# Substitutions in a minibinder against an HD domain-containing protein

The site on this HD domain-containing protein poses a problem of mixed chemistry. Its helices present nonpolar side chains among charged and polar ones, next to loops that carry acidic residues. A binder must cover the nonpolar surface without leaving buried polar groups short of partners. All structures and binding effects described here are computed rather than measured.

Target sequence: MKQITDLFDRHGESRYGEHVNQREHMLQCAKLAEDAGDTPAMIAAALLHDVGQFLEGAGDAAEDHGYDAAHEKLGEVFLSQWFPEAVTAPIALHVAAKRYLCAVEPGYLEGLSGASALSLNLQGGPFDEAECTAFEAHPFFKEALRLRRYDDLGKQPGVITPDVSHYIDIIQAAMK

Starting 75-residue minibinder: GFLEEVMSILQEYFGLVEAGELDIPTAMSIIRRAEDTIRRMRAALGRLSPEERTALEQLETLLVLMRRSLARMQQ

Here is the predicted structure of the unmutated complex.
């Protein structure tokens, strides 16, 4: 727990997009999951989904570095030290969920935030049919989509959220 | 066992990354350990528990990411 809270303290004010910082974004996602009555695992996944951004020292959109840092995979492996697949798999898949929705949902691509749209090309663009089929077969397919919806919505300037300390017990309950 | 080996590799790598103390020789050493552990786990694949198979996948993912990080450190 201390390692995770320390990362928020050191990196949470990194720029996420033009309207919110990383801390604000991740807390908005956690609040959306909590308000929806989602599971503790999904609330933890929403709070922690971008933790890989803290580990690369970037905390920024992929376009700022000119390459795909694969923050969702780095976060998955980092969190696997303490969290089960119910938390880490949706995180690992939340970029795939973006690529999937770009392929299957009319209008989704056009509705992406600036940061998400710019990173999409570095991440491989919309899925093709084979990629969609593989993604749909994943045991955490539905959870990845729910997490992606929270991620897409959690970008509102000025939204009031609980702080990280509010979520500590929920996160601990979601641990191995 | 294998689970302890994977955990040790993860803990060392991320501990150094978080501290800002990862240098090229150490990154190369960790990569070589990961490669060795992966090789031995793959050789025992049919006998791995479900937890060990998950750990193998996690370490394989980390190895790819560490190699990319090392390549960028050397630019």
């Amino acid at each position: 727990m201390k390692q995770i809270t320390d990362l928020f303290d050191r990196h949470g004010e990194s720029r996420y997009g033009e309207h919110v910082n990383q801390r604000e974004h991740m807390l908005q996602c956690a609040k959306l999951a909590e308000d929806a009555g989602d599971t503790p695992a999904m609330i933890a996944a929403a709070l922690l989904h971008d933790v890989g951004q803290f580990l690369e020292g970037a905390g920024d959109a992929a376009e700022d570095h000119g390459y795909d840092a694969a923050h969702e995979k780095l976060g998955e492996v980092f969190l696997s030290q303490w969290f089960p697949e119910a938390v880490t798999a949706p995180i690992a898949l939340h970029v795939a969920a973006k690529r999937y929705l770009c392929a299957v949902e009319p209008g989704y691509l056009e509705g992406l935030s600036g940061a998400s749209a710019l990173s999409l090309n570095l991440q491989g663009g919309p899925f093709d049919e084979a990629e969609c089929t593989a993604f749909e077969a994943h045991p955490f397919f539905k959870e990845a989509l729910r997490l992606r919806r929270y991620d897409d919505l959690g970008k509102q300037p000025g939204v009031i959220t609980p702080d990280v300390s509010h979520y500590i017990d929920i996160i601990q309950a979601a641990m191995k | 066992g294998f689970l302890e080996e994977v955990m040790s590799i993860l803990q060392e790598y991320f501990g150094l990354v978080e501290a800002g103390e990862l240098d090229i020789p150490t990154a190369m050493s960790i990569i070589r350990r990961a490669e060795d552990t992966i090789r031995r786990m793959r050789a025992a694949l049919g006998r791995l528990s479900p937890e060990e198979r998950t750990a193998l996948e996690q370490l394989e993912t980390l190895l790819v990411l560490m190699r990319r990080s090392l390549a960028r450190m050397q630019q």

The starting design, which is the first lead, meets the target through helices 1 and 3. On helix 1, binder M7, L10, F14 and V17 together cover target L55, L74, V77, F78 and Q81, while binder E18 reaches target Q3, L7, R10 and F78. Helix 3 runs from target S80, past V77 and K73, to the loop bearing Y67 and D68. Each mutant is made from the current lead, and every substitution is in the binder.

1. L65->F, on helix 3, pushes predicted binding upward. The leucine lies against target K73 and L74, whereas the phenylalanine keeps L74 and reaches A70, so the ring may cover this surface more fully. Elsewhere, binder R72 trades packing for a hydrogen bond with target Y67, binder E18 gains packing against target Q3, and binder Q58 loses its packing against target S80. The mutant becomes the current lead.

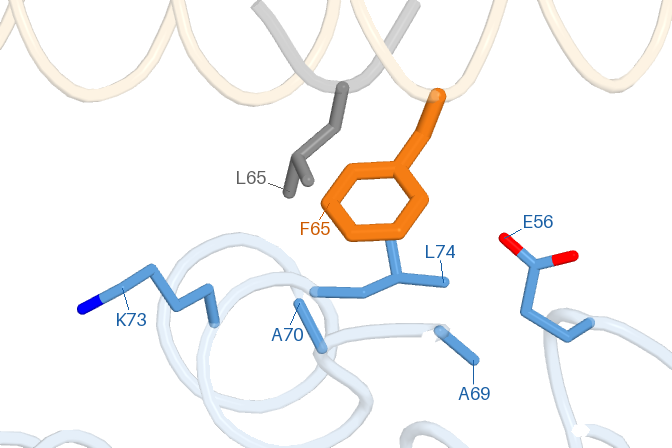
L65->F near target A70, K73 and L74, with the old side chain in gray, the new one in orange and target residues in blue. The close-ups each come from a single predicted structure, whose polar contacts are dashed; the text goes by what most predictions agree on, which may be fewer bonds.

2. Benchmarked against the current lead, the M7->R mutant ranks about equally for predicted binding. The helix 1 methionine rests on target Q81, while the arginine finds no lasting partner, and the hydrogen bond from binder R72 to target Y67 also disappears. Neither contact appears essential. M7 is retained.

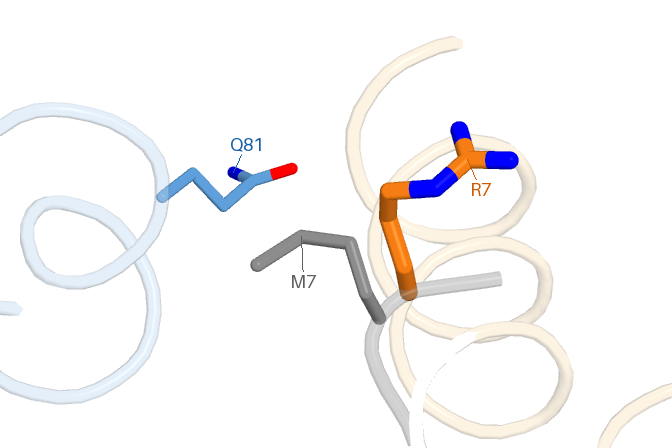
M7->R beside target Q81.

3. In modelled binding, the F14->V mutant underperforms the current lead by a wide margin. F14, on helix 1, sits among target L55, L74, V77 and F78, the nonpolar center of the site. With valine, the binder cannot be placed reliably, probably because the short, branched side chain leaves much of that patch uncovered. F14 stays.

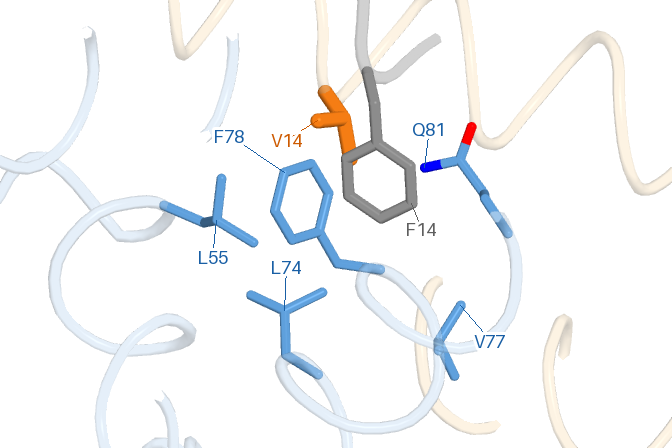
F14->V with target L55, L74, V77, F78 and Q81.

4. L62->F drives predicted binding sharply downward. The helix 3 leucine only grazes target L74 and V77, yet the mutant has no dependable bound arrangement. Such light contacts do not explain the loss, although a rigid ring might crowd the interface or the binder's own helices. L62 is kept.

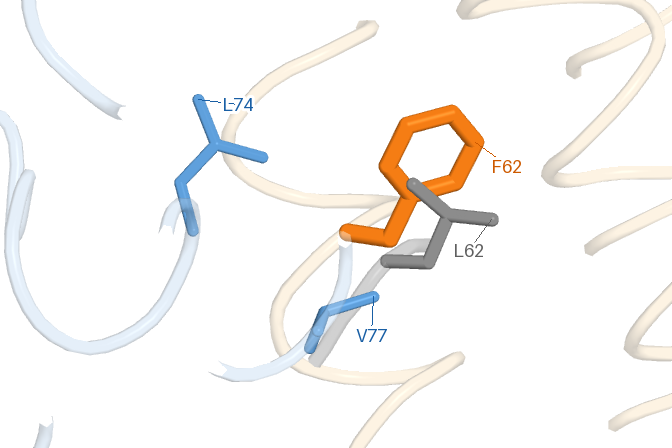
L62->F beside target L74 and V77.

5. Compared with the current lead, the mutant carrying F14->G and E18->S ranks far lower for computed binding. Glycine gives up the ring's nonpolar packing and merely brushes target Q3 and F78. Further along helix 1, serine still meets target Q3 and L7, but lacks the glutamate's contact with F78 and its hydrogen bonds to Q3 and R10. Mutant 3 makes the missing ring a likely cause, though the effects are not separated here. Neither substitution is kept.

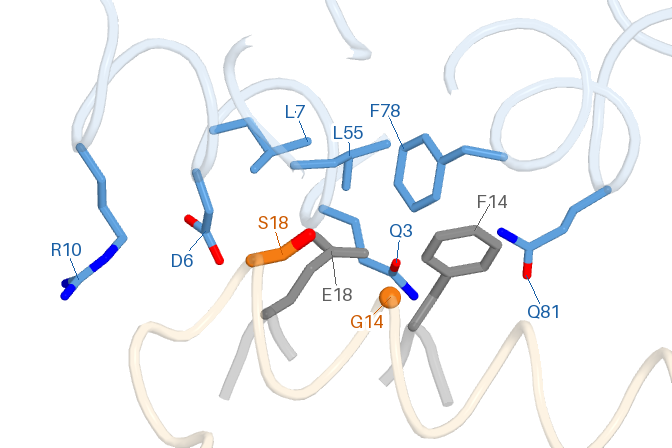
F14->G and E18->S with target Q3, L7, R10, L55 and F78.

6. The S69->R mutant is predicted to outperform the current lead in binding. The helix 3 serine has no persistent contact with the target, whereas arginine is long enough to donate a hydrogen bond to the backbone of target L55. This added link may account for the gain, which comes even as binder R72 loses its hydrogen bond to target Y67. R69 joins F65 in the current lead.

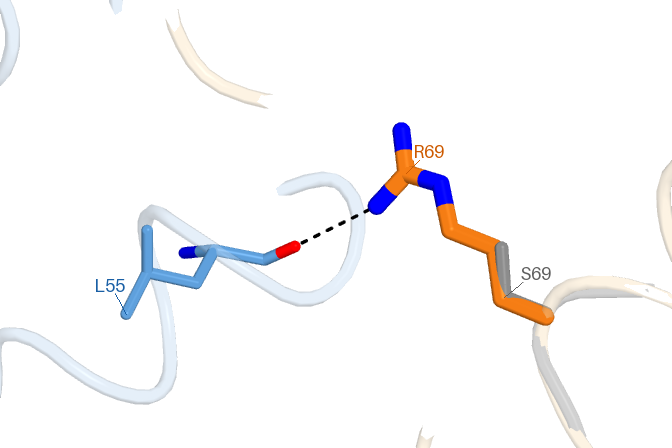
S69->R beside target L55.

7. Together, E18->Y and F65->Y push expected binding downward. Binder Y18 gains a hydrogen bond to target D6, but gives up the one to Q3 and the packing against L7 and F78. Binder Y65 hydrogen-bonds to the backbone of target A69 and A70 while losing K73. The new polar bonds may not repay the lost packing and the cost of taking hydroxyl groups out of water. The current lead is unchanged.

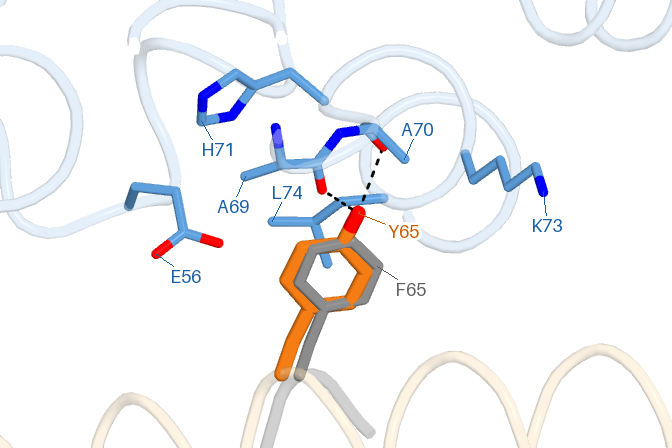
F65->Y with target E56, A69, A70, K73 and L74.

8. Set against the current lead, the mutant with Q11->H and R68->K ranks lower for predicted binding. Before and after, position 11 on helix 1 only skims target Q81, and position 68 on helix 3 only skims target D68. The contacts do not account for the decline, and both substitutions are dropped.

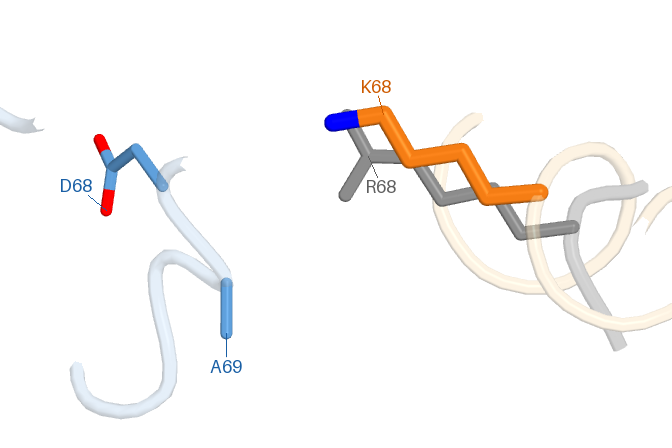
R68->K beside target D68 and A69.

9. With L10->Q and F65->Q, modelled binding falls far short of the current lead. On helix 1, position 10 keeps target V77 but loses Q81, as does binder M7 at that glutamine. Position 65, which in this lead touches target E56, A70, K73 and L74, retains only L74. Polar amides are plausibly poor covers for valine and leucine, but neither substitution can be blamed alone. Both are discarded.

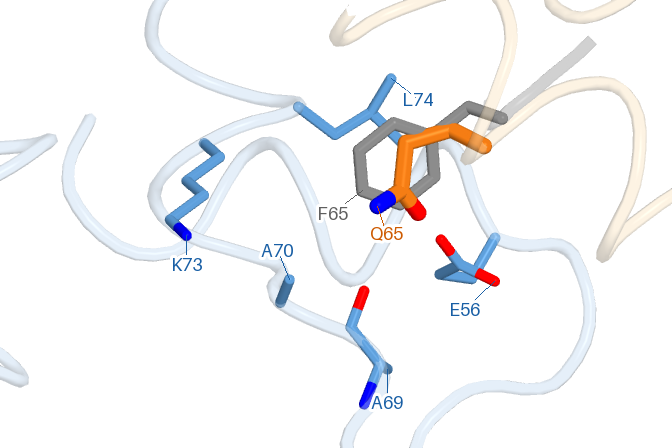
F65->Q with target E56, A70, K73 and L74.

10. Combining L10->V with F14->R sends predicted binding steeply downward. In the current lead, these residues span target L55, L74, V77, F78 and Q81, while the mutant yields no trustworthy placement. A charge directed into the nonpolar patch is a likely liability, and the shorter valine may add to the loss. L10 and F14 remain.

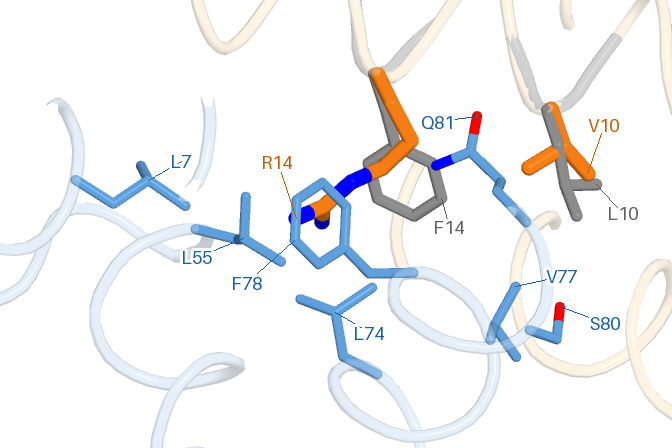
L10->V and F14->R, overlaid on the earlier design's pose, with target L55, L74, V77, F78 and Q81.

11. Benchmarked against the current lead, the mutant with E18->V and Q58->R ranks higher for computed binding. Valine loses the hydrogen bond to target Q3 but preserves packing against Q3, L7 and F78, and its backbone still bonds to target R10. On helix 3, where glutamine touched target V77, arginine also lies along E76 and S80 and forms a salt bridge with E76. Both the new charge pair and the removal of a carboxylate from nonpolar surroundings could contribute. Both substitutions enter the current lead.

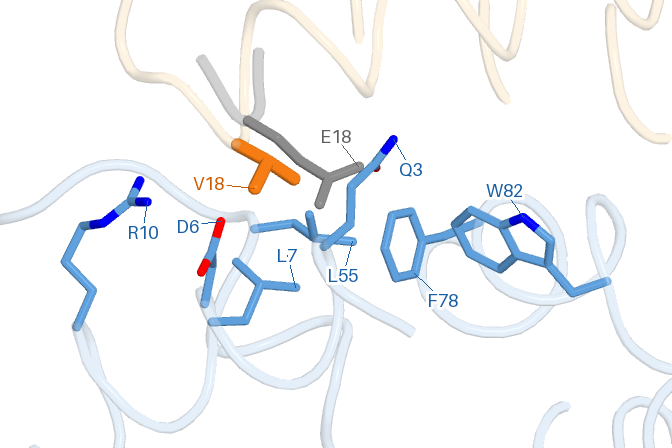
E18->V with target Q3, L7, R10 and F78.

12. The V18->F mutant is expected to underperform the current lead in binding. Phenylalanine keeps all of the valine's partners and adds target L55, so the contacts alone do not explain the result. The ring may fit this edge of the site only with strain. V18 stays.

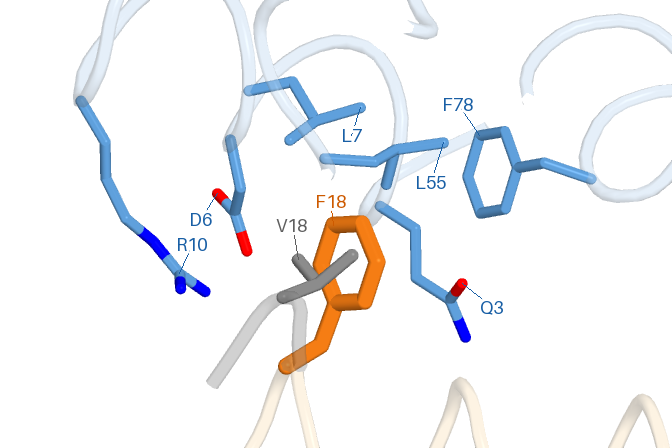
V18->F with target Q3, L7, R10, L55 and F78.

13. F14->H and F65->V together push modelled binding far downward. Histidine keeps target L55, V77 and F78 and hydrogen-bonds to Q81, but loses L74. Valine keeps target L74 without reaching A70, and binder L10 parts from target Q81. The result fits a need for a large nonpolar ring at position 14, although V65 may share responsibility. Neither is adopted.

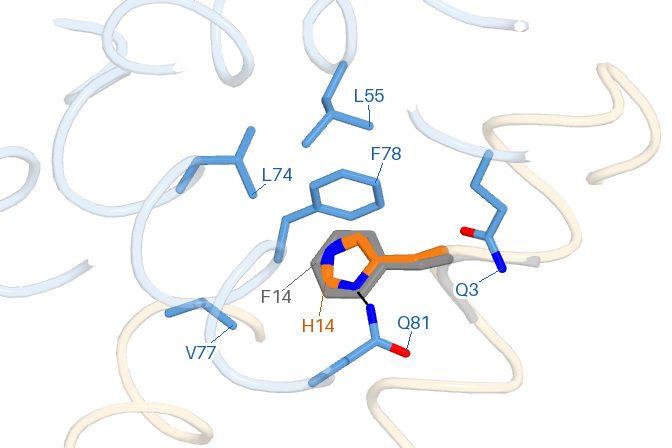
F14->H with target L55, L74, V77, F78 and Q81.

14. Relative to the current lead, the R69->D mutant ranks about the same for predicted binding. Aspartate loses the hydrogen bond to the backbone of target L55 and finds no stable replacement. Binder R72 also loses a salt bridge with target E56, while binder F65 gains contact with target A69. The L55 bond therefore seems dispensable here, which weakens it as the explanation for mutant 6. R69 is retained.

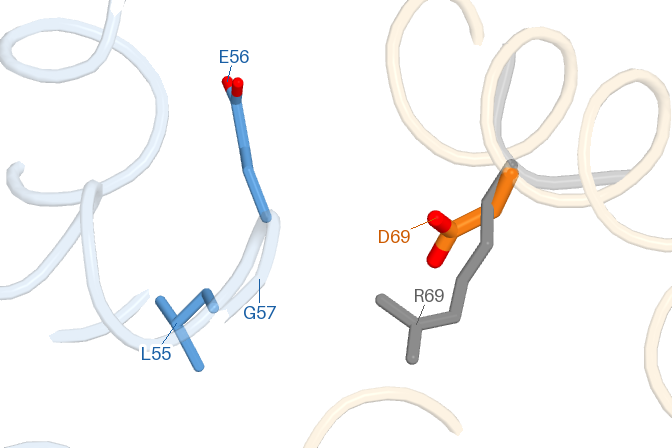
R69->D near target L55, E56 and G57.

15. In computed binding, the R58->V mutant underperforms the current lead. Valine keeps target V77 but loses S80 and the salt bridge with E76. New contacts from binder L62 to target V77 and from binder F65 to target K73 do not compensate. This suggests that arginine's reach and charge matter beside the target glutamate, and R58 stays.

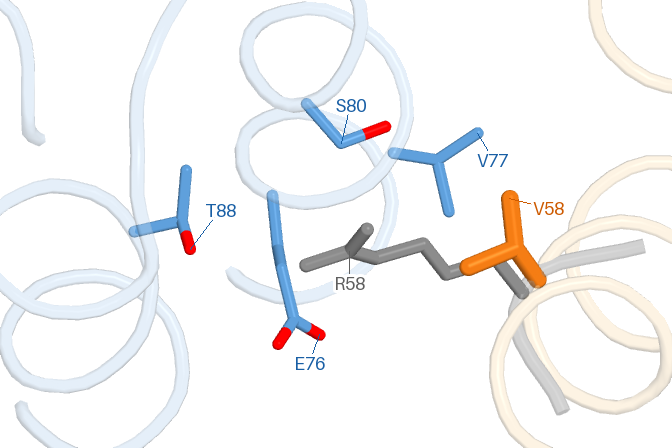
R58->V with target E76, V77, S80 and T88.

16. F65->L leaves predicted binding essentially where it was. Leucine holds target L74 and gives up A70, while binder V17 gains contact with target L55 and binder L62 with target V77. The ring's advantage in mutant 1 thus appears to depend on the surrounding sequence. F65 is retained.

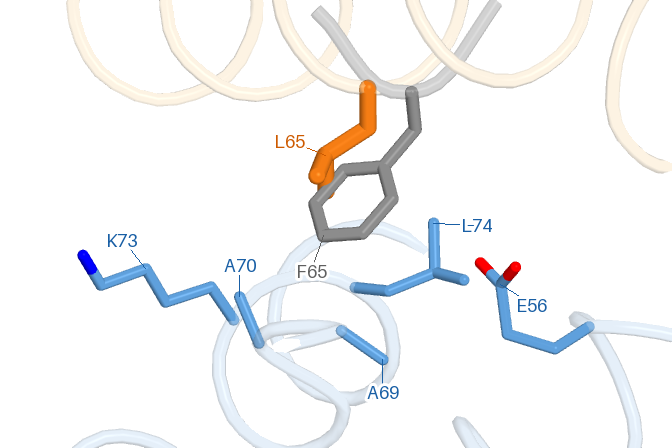
F65->L with target A70, K73 and L74.

The best design overall is mutant 11, which carries E18->V, Q58->R, L65->F and S69->R and ranks far above the starting design for predicted binding.

Final sequence: GFLEEVMSILQEYFGLVVAGELDIPTAMSIIRRAEDTIRRMRAALGRLSPEERTALERLETLLVFMRRRLARMQQ

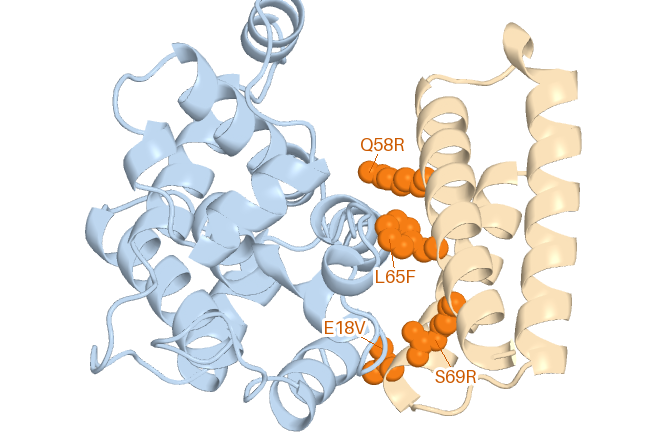
The whole final complex, with the target in pale blue, the binder in pale orange and side chains that differ from the start as orange spheres.

For this target, the predictions favor a nonpolar center built on binder F14, which covers target L55, L74, V77 and F78, with binder L10 alongside on target V77 and Q81. Binder position 65 suits phenylalanine or leucine against target L74. Toward the edges, they favor arginine at binder position 58, paired with target E76, and valine over phenylalanine at position 18, against target L7 and F78. Binder positions 7 and 69 are more permissive: arginine at 69 improves on serine, but aspartate does about as well in the final background.

The predictions argue against a small, polar or charged residue at binder position 14 and against added aromatic bulk at 18 or 62. Polar replacements at 10 and 65 also look unfavorable, though they appear only in paired substitutions. Extra hydrogen bonds that come at the expense of nonpolar packing are not expected to strengthen binding.